The target is a type II toxin-antitoxin system RelE/ParE family toxin from Bacillaceae.

Target sequence: MHYASEDHSRILLSEEFCVSPQKDKRLGRDEDLLERIASSLDSLDDFGTDKNYYPAGNLEPKGDGWWCLRIRHKNNYWRILFRKVDLKNYGIINIFLKKENKISKRDWDTAKRIAKREGWL

Starting nanobody sequence, numbered sequentially along the chain: EVQLVESGGGTVQPGGSLRLSCEVSGTKSSLYILGWDRQAPGKQRELVATISGRGRIKYADSVKGRFAISRDKDKNTVYLEMNNLKPEDTAVYYCDVRPSYFFLGAGDISWGQGTQVTVSS

Co-folded model of the target and the binder:
């Protein structure tokens, strides 16, 4: 795991999240999308899970300590799953493209595996 | 591809001032930490100053209080104002760009060609 940047005191990134731009060119080659992701992490660092600081639908609790950030970009919705991992820190588990309203069992199983690997369950 | 073009170097007397500029193209500077390094003859390159995407500034101890880094996000340009120059400031000054966020490729630094600064009577 890594801190998101020198400027983020509350954001930890999973190994899977850190390598996702290299693994998915729709993500890694789209600087506008990367800017939207960075802006969402800035907001999470600044405001935590206070929904008043987010557009409707862009921050959702998912139960059992899971949270989801939605990023709309062009005709796609990207989802970032995260958890509060201690008193001050949020752990960013992964990012994926979502085609349906609910997160699939496969995506949940993947997220839980990553979170367990990082020690964030 | 990221390109960096430095300008503003030259020769000045001790106590003089210079302003270096670096135009960054091929990427959005908001995703990157911009900075200046320098290398004197026979010495290793050293970090002089950085400015992050969120505006956090760092200086080497040897230049604190004499140098000021700034950026113009609209022009994608970083500046280094150098005041009260000393002979030991003589070096080639390099502009650099590195990712602000670890998921954008930590350790990927792009460098300019350098601009000579000479402080001599």
């Amino acid at each position: 795991m890594h801190y998101a940047s020198e400027d983020h005191s509350r954001i930890l990134l999973s190994e899977e999240f850190c390598v996702s731009p290299q693994k998915d060119k729709r993500l890694g080659r789209d600087e506008d999308l990367l800017e939207r992701i960075a802006s969402s992490l800035d907001s999470l660092d600044d405001f935590g899970t206070d929904k008043n600081y987010y557009p409707a639908g862009n921050l959702e609790p998912k139960g059992d300590g899971w949270w989801c950030l939605r990023i709309r970009h062009k005709n796609n919705y990207w989802r970032i799953l995260f958890r509060k991992v201690d008193l001050k820190n949020y752990g960013i588990i992964n990012i994926f493209l979502k085609k349906e309203n609910k997160i699939s069992k496969r995506d949940w199983d993947t997220a839980k595996r990553i979170a367990k690997r990082e020690g964030w369950l | 591809e990221v390109q960096l073009v430095e300008s503003g170097g030259g020769t000045v007397q001790p106590g003089g001032s210079l302003r270096l500029s670096c135009e960054v193209s091929g990427t959005k500077s908001s995703l990157y930490i911009l900075g200046w390094d320098r290398q004197a003859p026979g010495k290793q390159r050293e970090l002089v100053a950085t400015i992050s995407g969120r505006g956090r500034i760092k200086y080497a101890d040897s230049v604190k209080g004499r140098f000021a880094i700034s950026r113009d996000k609209d022009k994608n340009t970083v500046y280094l104002e150098m005041n009260n120059l000393k002979p030991e400031d003589t070096a080639v000054y390099y502009c650099d760009v590195r990712p602000s966020y670890f998921f954008l490729g930590a350790g990927d630094i792009s460098w300019g060609q350098g601009t000579q600064v000479t402080v001599s009577s």

All structures and outcomes here are computed predictions, and none has been measured in a laboratory.

## Mutant 1: S30A/G53L

The binder's Ser30, in CDR1, hydrogen-bonds to target Glu35, while its Gly53, in CDR2, only grazes target Asp7. What does S30A/G53L do?

Predicted binding is essentially unchanged, so the starting design remains the current lead. Ala30 rests against Glu35, and Leu53 finds no lasting partner. The binder shifts, its Lys28 losing salt bridges to target Asp32 and Glu35 as its Arg54 gains one to Asp7, so losses and gains may cancel.

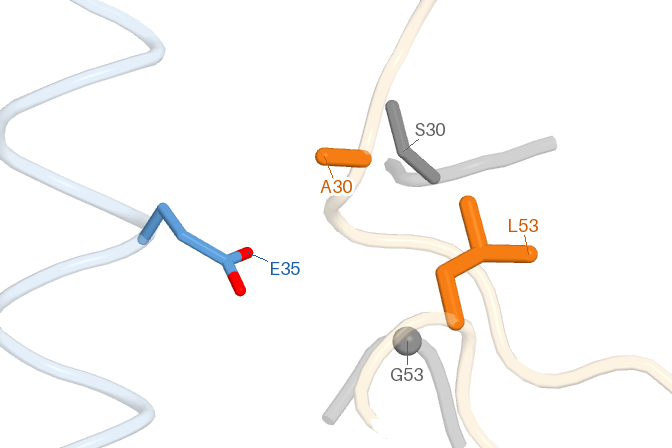
S30A/G53L near target Glu35, with the old binder laid onto the new pose, old side chains in gray, new ones in orange and target residues in blue. In every panel, a dashed line is a polar contact in that particular model; only those that persist from model to model count as bonds in the text.

## Mutant 2: L31Q/R56K

Binder Leu31 lies against Glu31 and Glu35 on a target helix, and binder Arg56 forms a salt bridge with the target's loop residue Asp7. How does L31Q/R56K fare?

It comes out behind in the prediction. The binder cannot be placed reliably, so contacts offer no explanation, and neither substitution can be singled out.

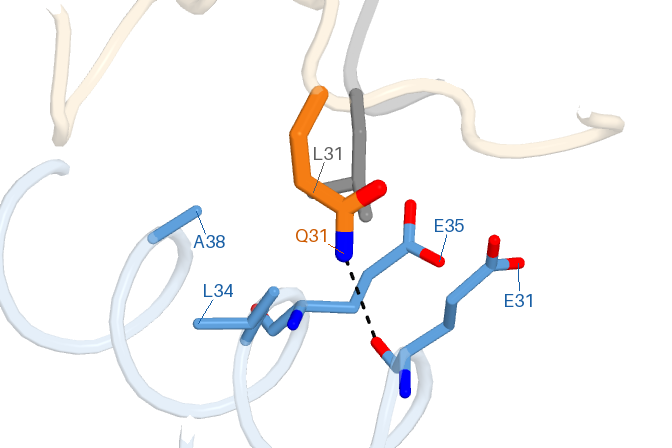
L31Q with target Glu31, Leu34, Glu35 and Ala38.

## Mutant 3: L104F

Leu104, in the binder's CDR3, touches target Leu34. What follows when L104F puts an aromatic ring there?

Computed binding stays about level, and the substitution is not kept. In a shifted pose, the Phe104 backbone hydrogen-bonds to target Gln22, while binder Phe103 loses target Phe17 and Ile37. The ring seems to rearrange the interface without a net gain.

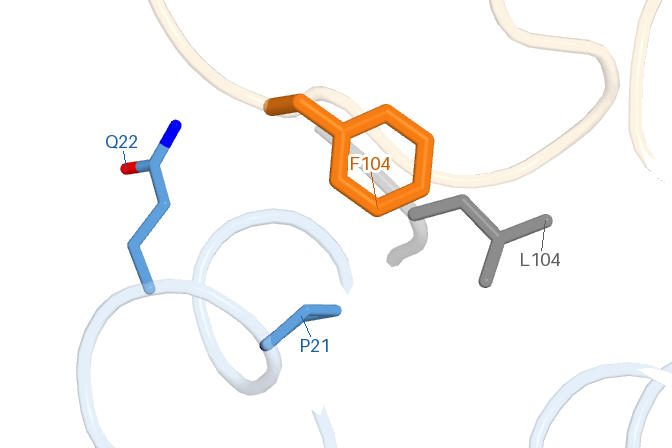
L104F with target Pro21 and Gln22, the old binder overlaid on the new pose.

## Mutant 4: F102P

Binder Phe102, also in CDR3, contacts target His2 and Cys18 and shares a backbone hydrogen bond with target Ala4. What is the effect of F102P?

Predicted affinity rises, and this mutant becomes the current lead. Pro102 gives up those contacts and sits against target Leu13, while binder Tyr101 next door now reaches target Leu41. Proline restricts the backbone, which may hold the loop in a shape that suits this hydrophobic surface.

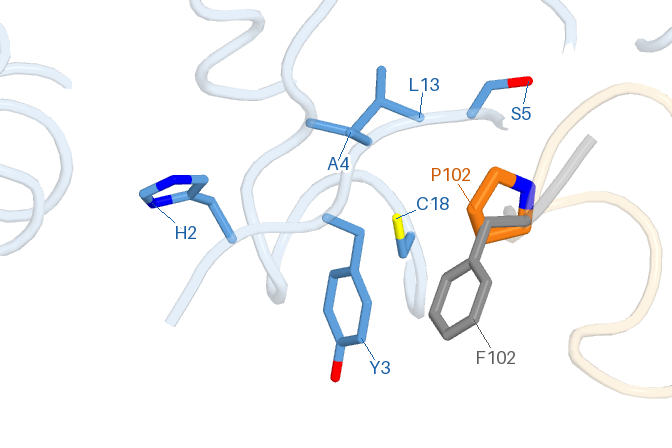
F102P with target His2, Ala4, Leu13 and Cys18 among the residues drawn.

## Mutant 5: Y101W

The binder's Tyr101 hydrogen-bonds to target His8 and Asp42 and leans on target Ala38 and Leu41. How does the interface respond to Y101W?

The modelled interaction is about as strong as before, so tyrosine stays. Trp101 loses the hydrogen bonds but spreads onto target Ser5, Ile11 and Leu13. Broader packing probably compensates for the missing hydroxyl.

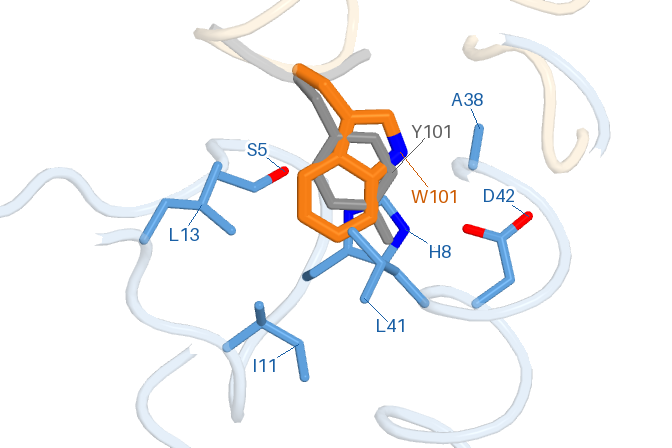
Y101W amid target Ser5, His8, Ile11, Leu13, Ala38, Leu41 and Asp42.

## Mutant 6: L31Y

Binder Leu31 still rests on target Glu31 and Glu35. What happens with L31Y?

Computed binding goes down. Tyr31 makes no consistent contact with the target, and binder Lys28 loses its salt bridge to target Asp32. Leucine likely fits along the glutamates' methylene groups more easily than a long, rigid ring does.

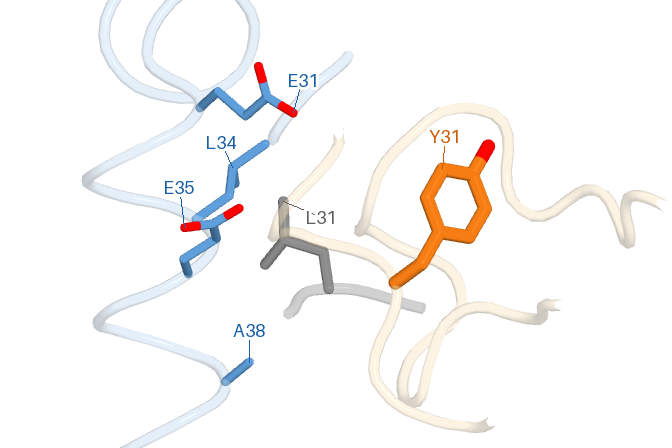
L31Y beside target Glu31, Leu34, Glu35 and Ala38.

## Mutant 7: S52T/G53A

In the current lead's CDR2, Ser52 only brushes target Asp7, and Gly53 has no regular target partner. Where does S52T/G53A leave the design?

It comes out ahead in the prediction, and both substitutions are carried forward. Thr52 presses against Asp7 and hydrogen-bonds to it. The binder's Ser100 and the backbones of its Ala53 and Arg54 also gain hydrogen bonds to that aspartate. The added methyl groups may steady the loop around it, though their separate contributions are unknown.

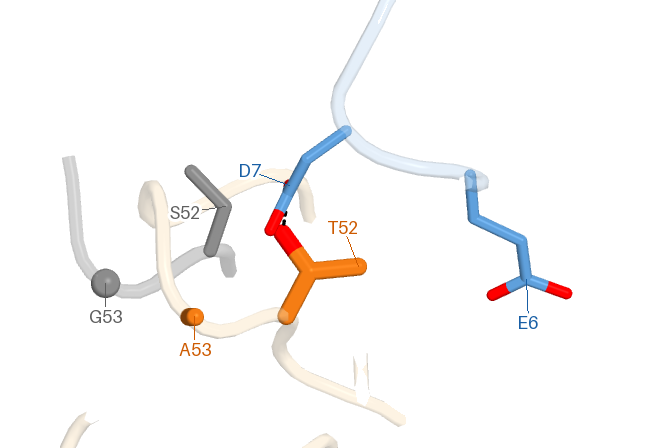
S52T/G53A with target Glu6 and Asp7.

## Mutant 8: F103K

Binder Phe103 sits in a patch formed by target Phe17, Cys18, Pro21, Leu34, Ile37, Ala38 and Leu41. What does F103K change?

The modelled interaction gets weaker, and the current lead stands. Lys103 forms a salt bridge with target Glu15 but leaves the patch, and binder Ala53 and Ser100 lose their hydrogen bonds to target Asp7. The new charge pair apparently cannot repay the lost hydrophobic contact.

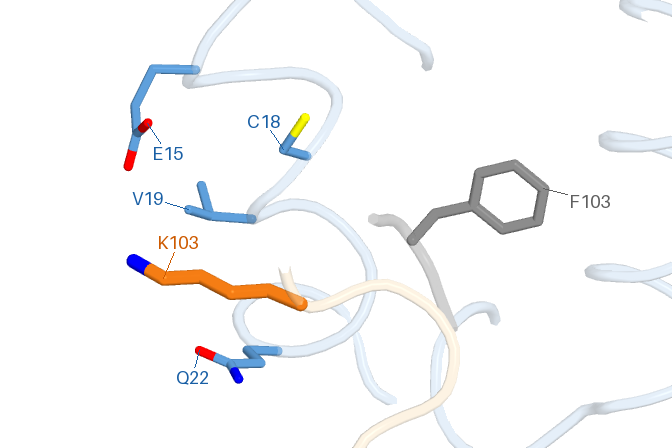
F103K with target Glu15, Cys18, Val19 and Gln22, the old binder laid onto the new pose.

## Mutant 9: L31Y/R56L/S100Y

Binder Leu31 touches target Leu34 and Glu35. Binder Arg56 hydrogen-bonds to the backbone of target Glu6, and binder Ser100 bonds to target Ser5 and Asp7. What comes of L31Y/R56L/S100Y?

Predicted affinity falls sharply. Tyr31 meets target Glu35 and Ala38, Leu56 hardly reaches the target, and Tyr100 lies against Asp7 without a hydrogen bond. The binder moves, and its Tyr101 loses contacts with target His8, Ala38 and Asp42. That disruption may explain the drop, but no single substitution can take the blame.

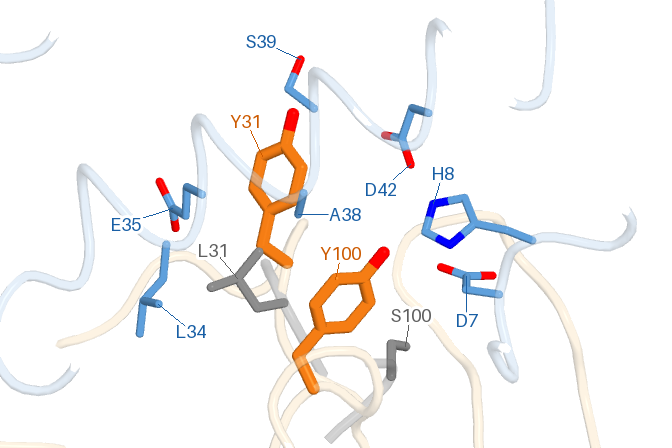
L31Y/S100Y with target residues including Asp7, Leu34, Glu35 and Ala38.

## Mutant 10: S100R/F103K/L104F

In the binder's CDR3, Ser100 bonds to target Ser5 and Asp7, Phe103 occupies the hydrophobic patch, and Leu104 touches target Leu34. How does S100R/F103K/L104F compare with the current lead?

Predicted binding is improved, and all three substitutions are kept. Arg100 forms salt bridges with target Asp7 and Asp42. Lys103 pairs with target Glu15 and also contacts target Val19 and Gln22. Phe104 covers target Phe17, Cys18, Pro21 and Leu34, adding a backbone hydrogen bond with Cys18.

F103K alone reduces predicted binding, and L104F is neutral in the starting design. Together they plausibly share the work, with Phe104 taking over much of the patch that position 103 vacates. Arg100 is never tested alone, so its share is unknown.

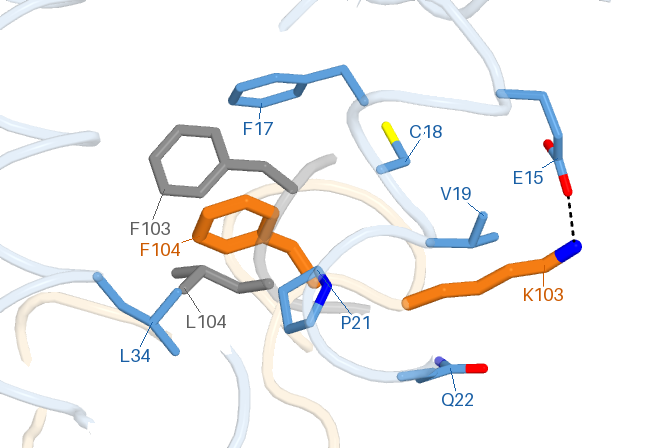
F103K/L104F with target Glu15, Phe17, Cys18, Val19, Pro21, Gln22 and Leu34, the old binder overlaid on the new pose.

## Mutant 11: A53S

Binder Ala53 hydrogen-bonds to target Asp7 through its backbone. What does the extra hydroxyl of A53S do?

Predicted binding is reduced. Ser53 keeps the same bond and adds nothing, while binder Thr27, over in CDR1, loses its hydrogen bond to target Glu31. The local contacts do not explain the result.

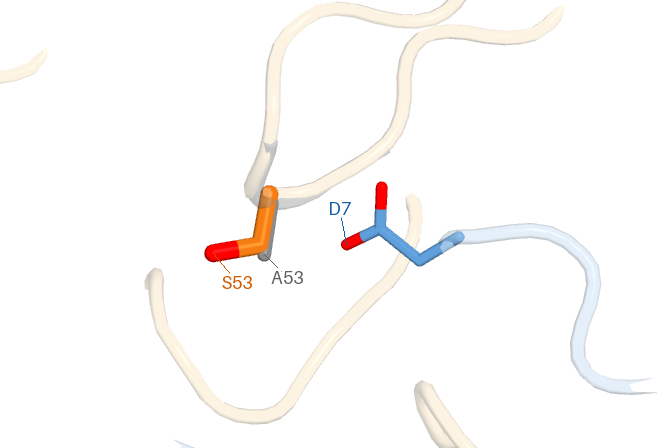
A53S next to target Asp7.

## Mutant 12: R54W

Binder Arg54 contacts target Asp7 and His8 and forms salt bridges with target Asp42, Asp45 and Asp46. How does R54W turn out?

This mutant comes out far behind in the prediction. Its placement is too uncertain to give new contacts. The likely cause is that neutral, bulky tryptophan cannot replace a positive charge facing a cluster of aspartates.

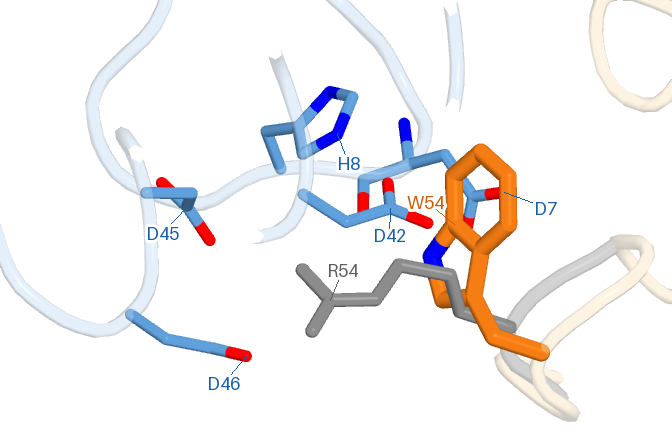
R54W laid onto the earlier design's pose, with target Asp7, His8, Asp42, Asp45 and Asp46.

## Mutant 13: P102Y

Binder Pro102 now rests against Tyr3, on a target strand. What results from P102Y?

Predicted affinity falls. Tyr102 contacts target Cys18 and Pro21 instead, a surface that binder Phe104 already covers. The ring may add little there while the loop loses proline's restraint.

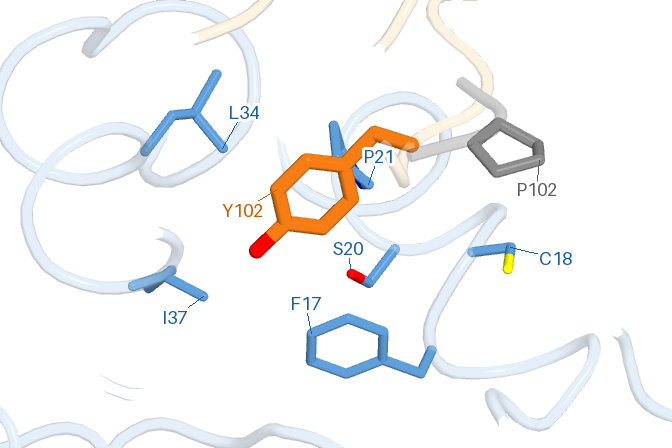
P102Y near target Phe17, Cys18, Pro21 and Leu34, the old binder laid onto the new pose.

## Mutant 14: K28Y

Lys28, in the binder's CDR1, lies along target Glu31 and forms salt bridges with target Asp32 and Glu35. What does K28Y do at this helix?

Computed binding goes down. Tyr28 still touches Glu31 and hydrogen-bonds to Asp32, but the salt bridges are gone. Such an acidic stretch probably prefers a positive charge to a neutral donor.

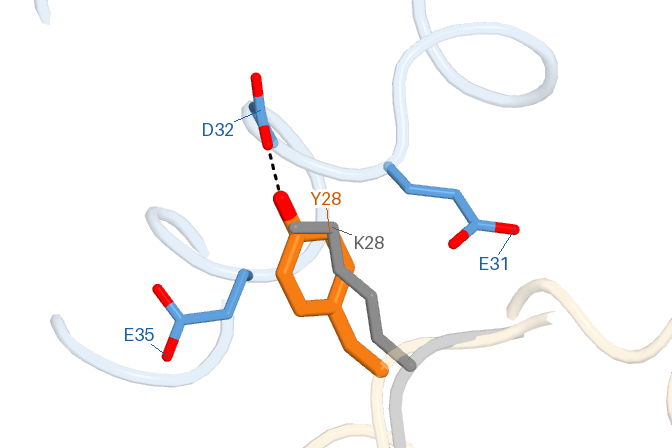
K28Y facing target Glu31, Asp32 and Glu35.

## Mutant 15: R56I

Binder Arg56 now touches target Asp7 and His8 and hydrogen-bonds to target Ser9. What is the outcome of R56I?

Predicted affinity holds roughly steady, and the current lead is retained. Ile56 keeps only the Asp7 contact. Unlike binder Arg54, Arg56 forms no salt bridge in the current lead, which may be why its charge is dispensable.

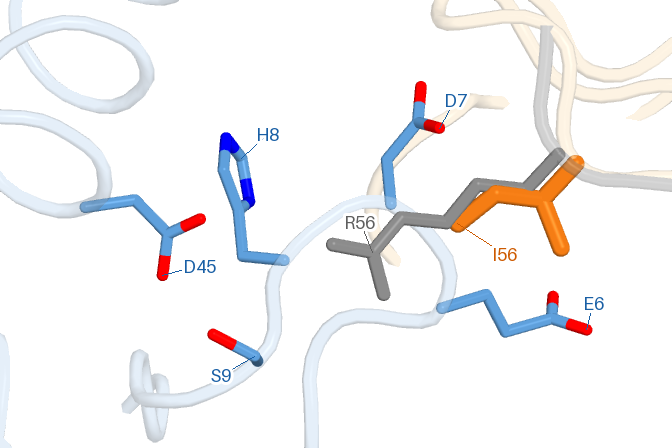
R56I with target Glu6, Asp7, His8, Ser9 and Asp45.

## Mutant 16: P102N

With binder Pro102 still against target Tyr3, how does P102N fare?

The modelled interaction gets much weaker. Asn102 only skims target Tyr3 and Glu6, binder Lys103 loses target Val19, and binder Phe104 loses its packing against target Cys18. Phenylalanine, tyrosine and asparagine all trail proline here, which suggests that proline shapes the loop for its neighbours.

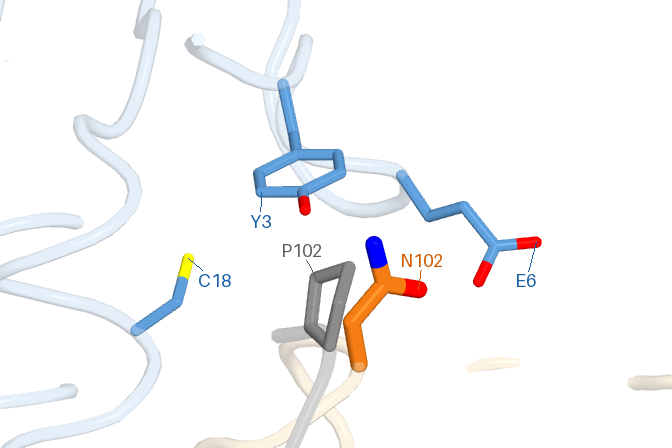
P102N with target Tyr3, Glu6 and Cys18.

## What this target wants

The best design overall is mutant 10, which carries S52T/G53A/S100R/F102P/F103K/L104F. It comes out far ahead of the start in the prediction, with moderate confidence in its modelled interface.

Final sequence: EVQLVESGGGTVQPGGSLRLSCEVSGTKSSLYILGWDRQAPGKQRELVATITARGRIKYADSVKGRFAISRDKDKNTVYLEMNNLKPEDTAVYYCDVRPRYPKFGAGDISWGQGTQVTVSS

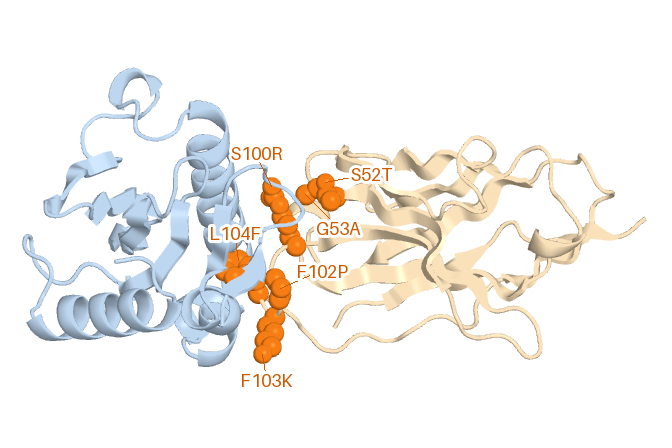
The whole final complex, with the target in pale blue, the binder in pale orange and side chains that differ from the start as orange spheres.

The predictions favor positive charges facing the target's acidic groups: binder Lys28 at Asp32 and Glu35, and especially binder Arg54 at Asp42, Asp45 and Asp46. They also favor surrounding target Asp7 with hydrogen bond donors, as the binder does with Thr52 and Ala53 in place.

In the binder's CDR3, they favor an aromatic residue at 101, where tyrosine and tryptophan do about equally well, proline at 102, and a phenylalanine on the target's hydrophobic patch around Phe17, Cys18, Pro21 and Leu34. The best arrangement supplies that ring from binder position 104, together with binder Lys103 at target Glu15 and binder Arg100 at target Asp7 and Asp42.

Binder position 56 tolerates isoleucine, while leucine at 31 and alanine at 53 are best left in place. The predictions argue against exchanging the binder's Lys28 or Arg54 for an aromatic residue, replacing its Pro102, or taking the ring off the hydrophobic patch without supplying another.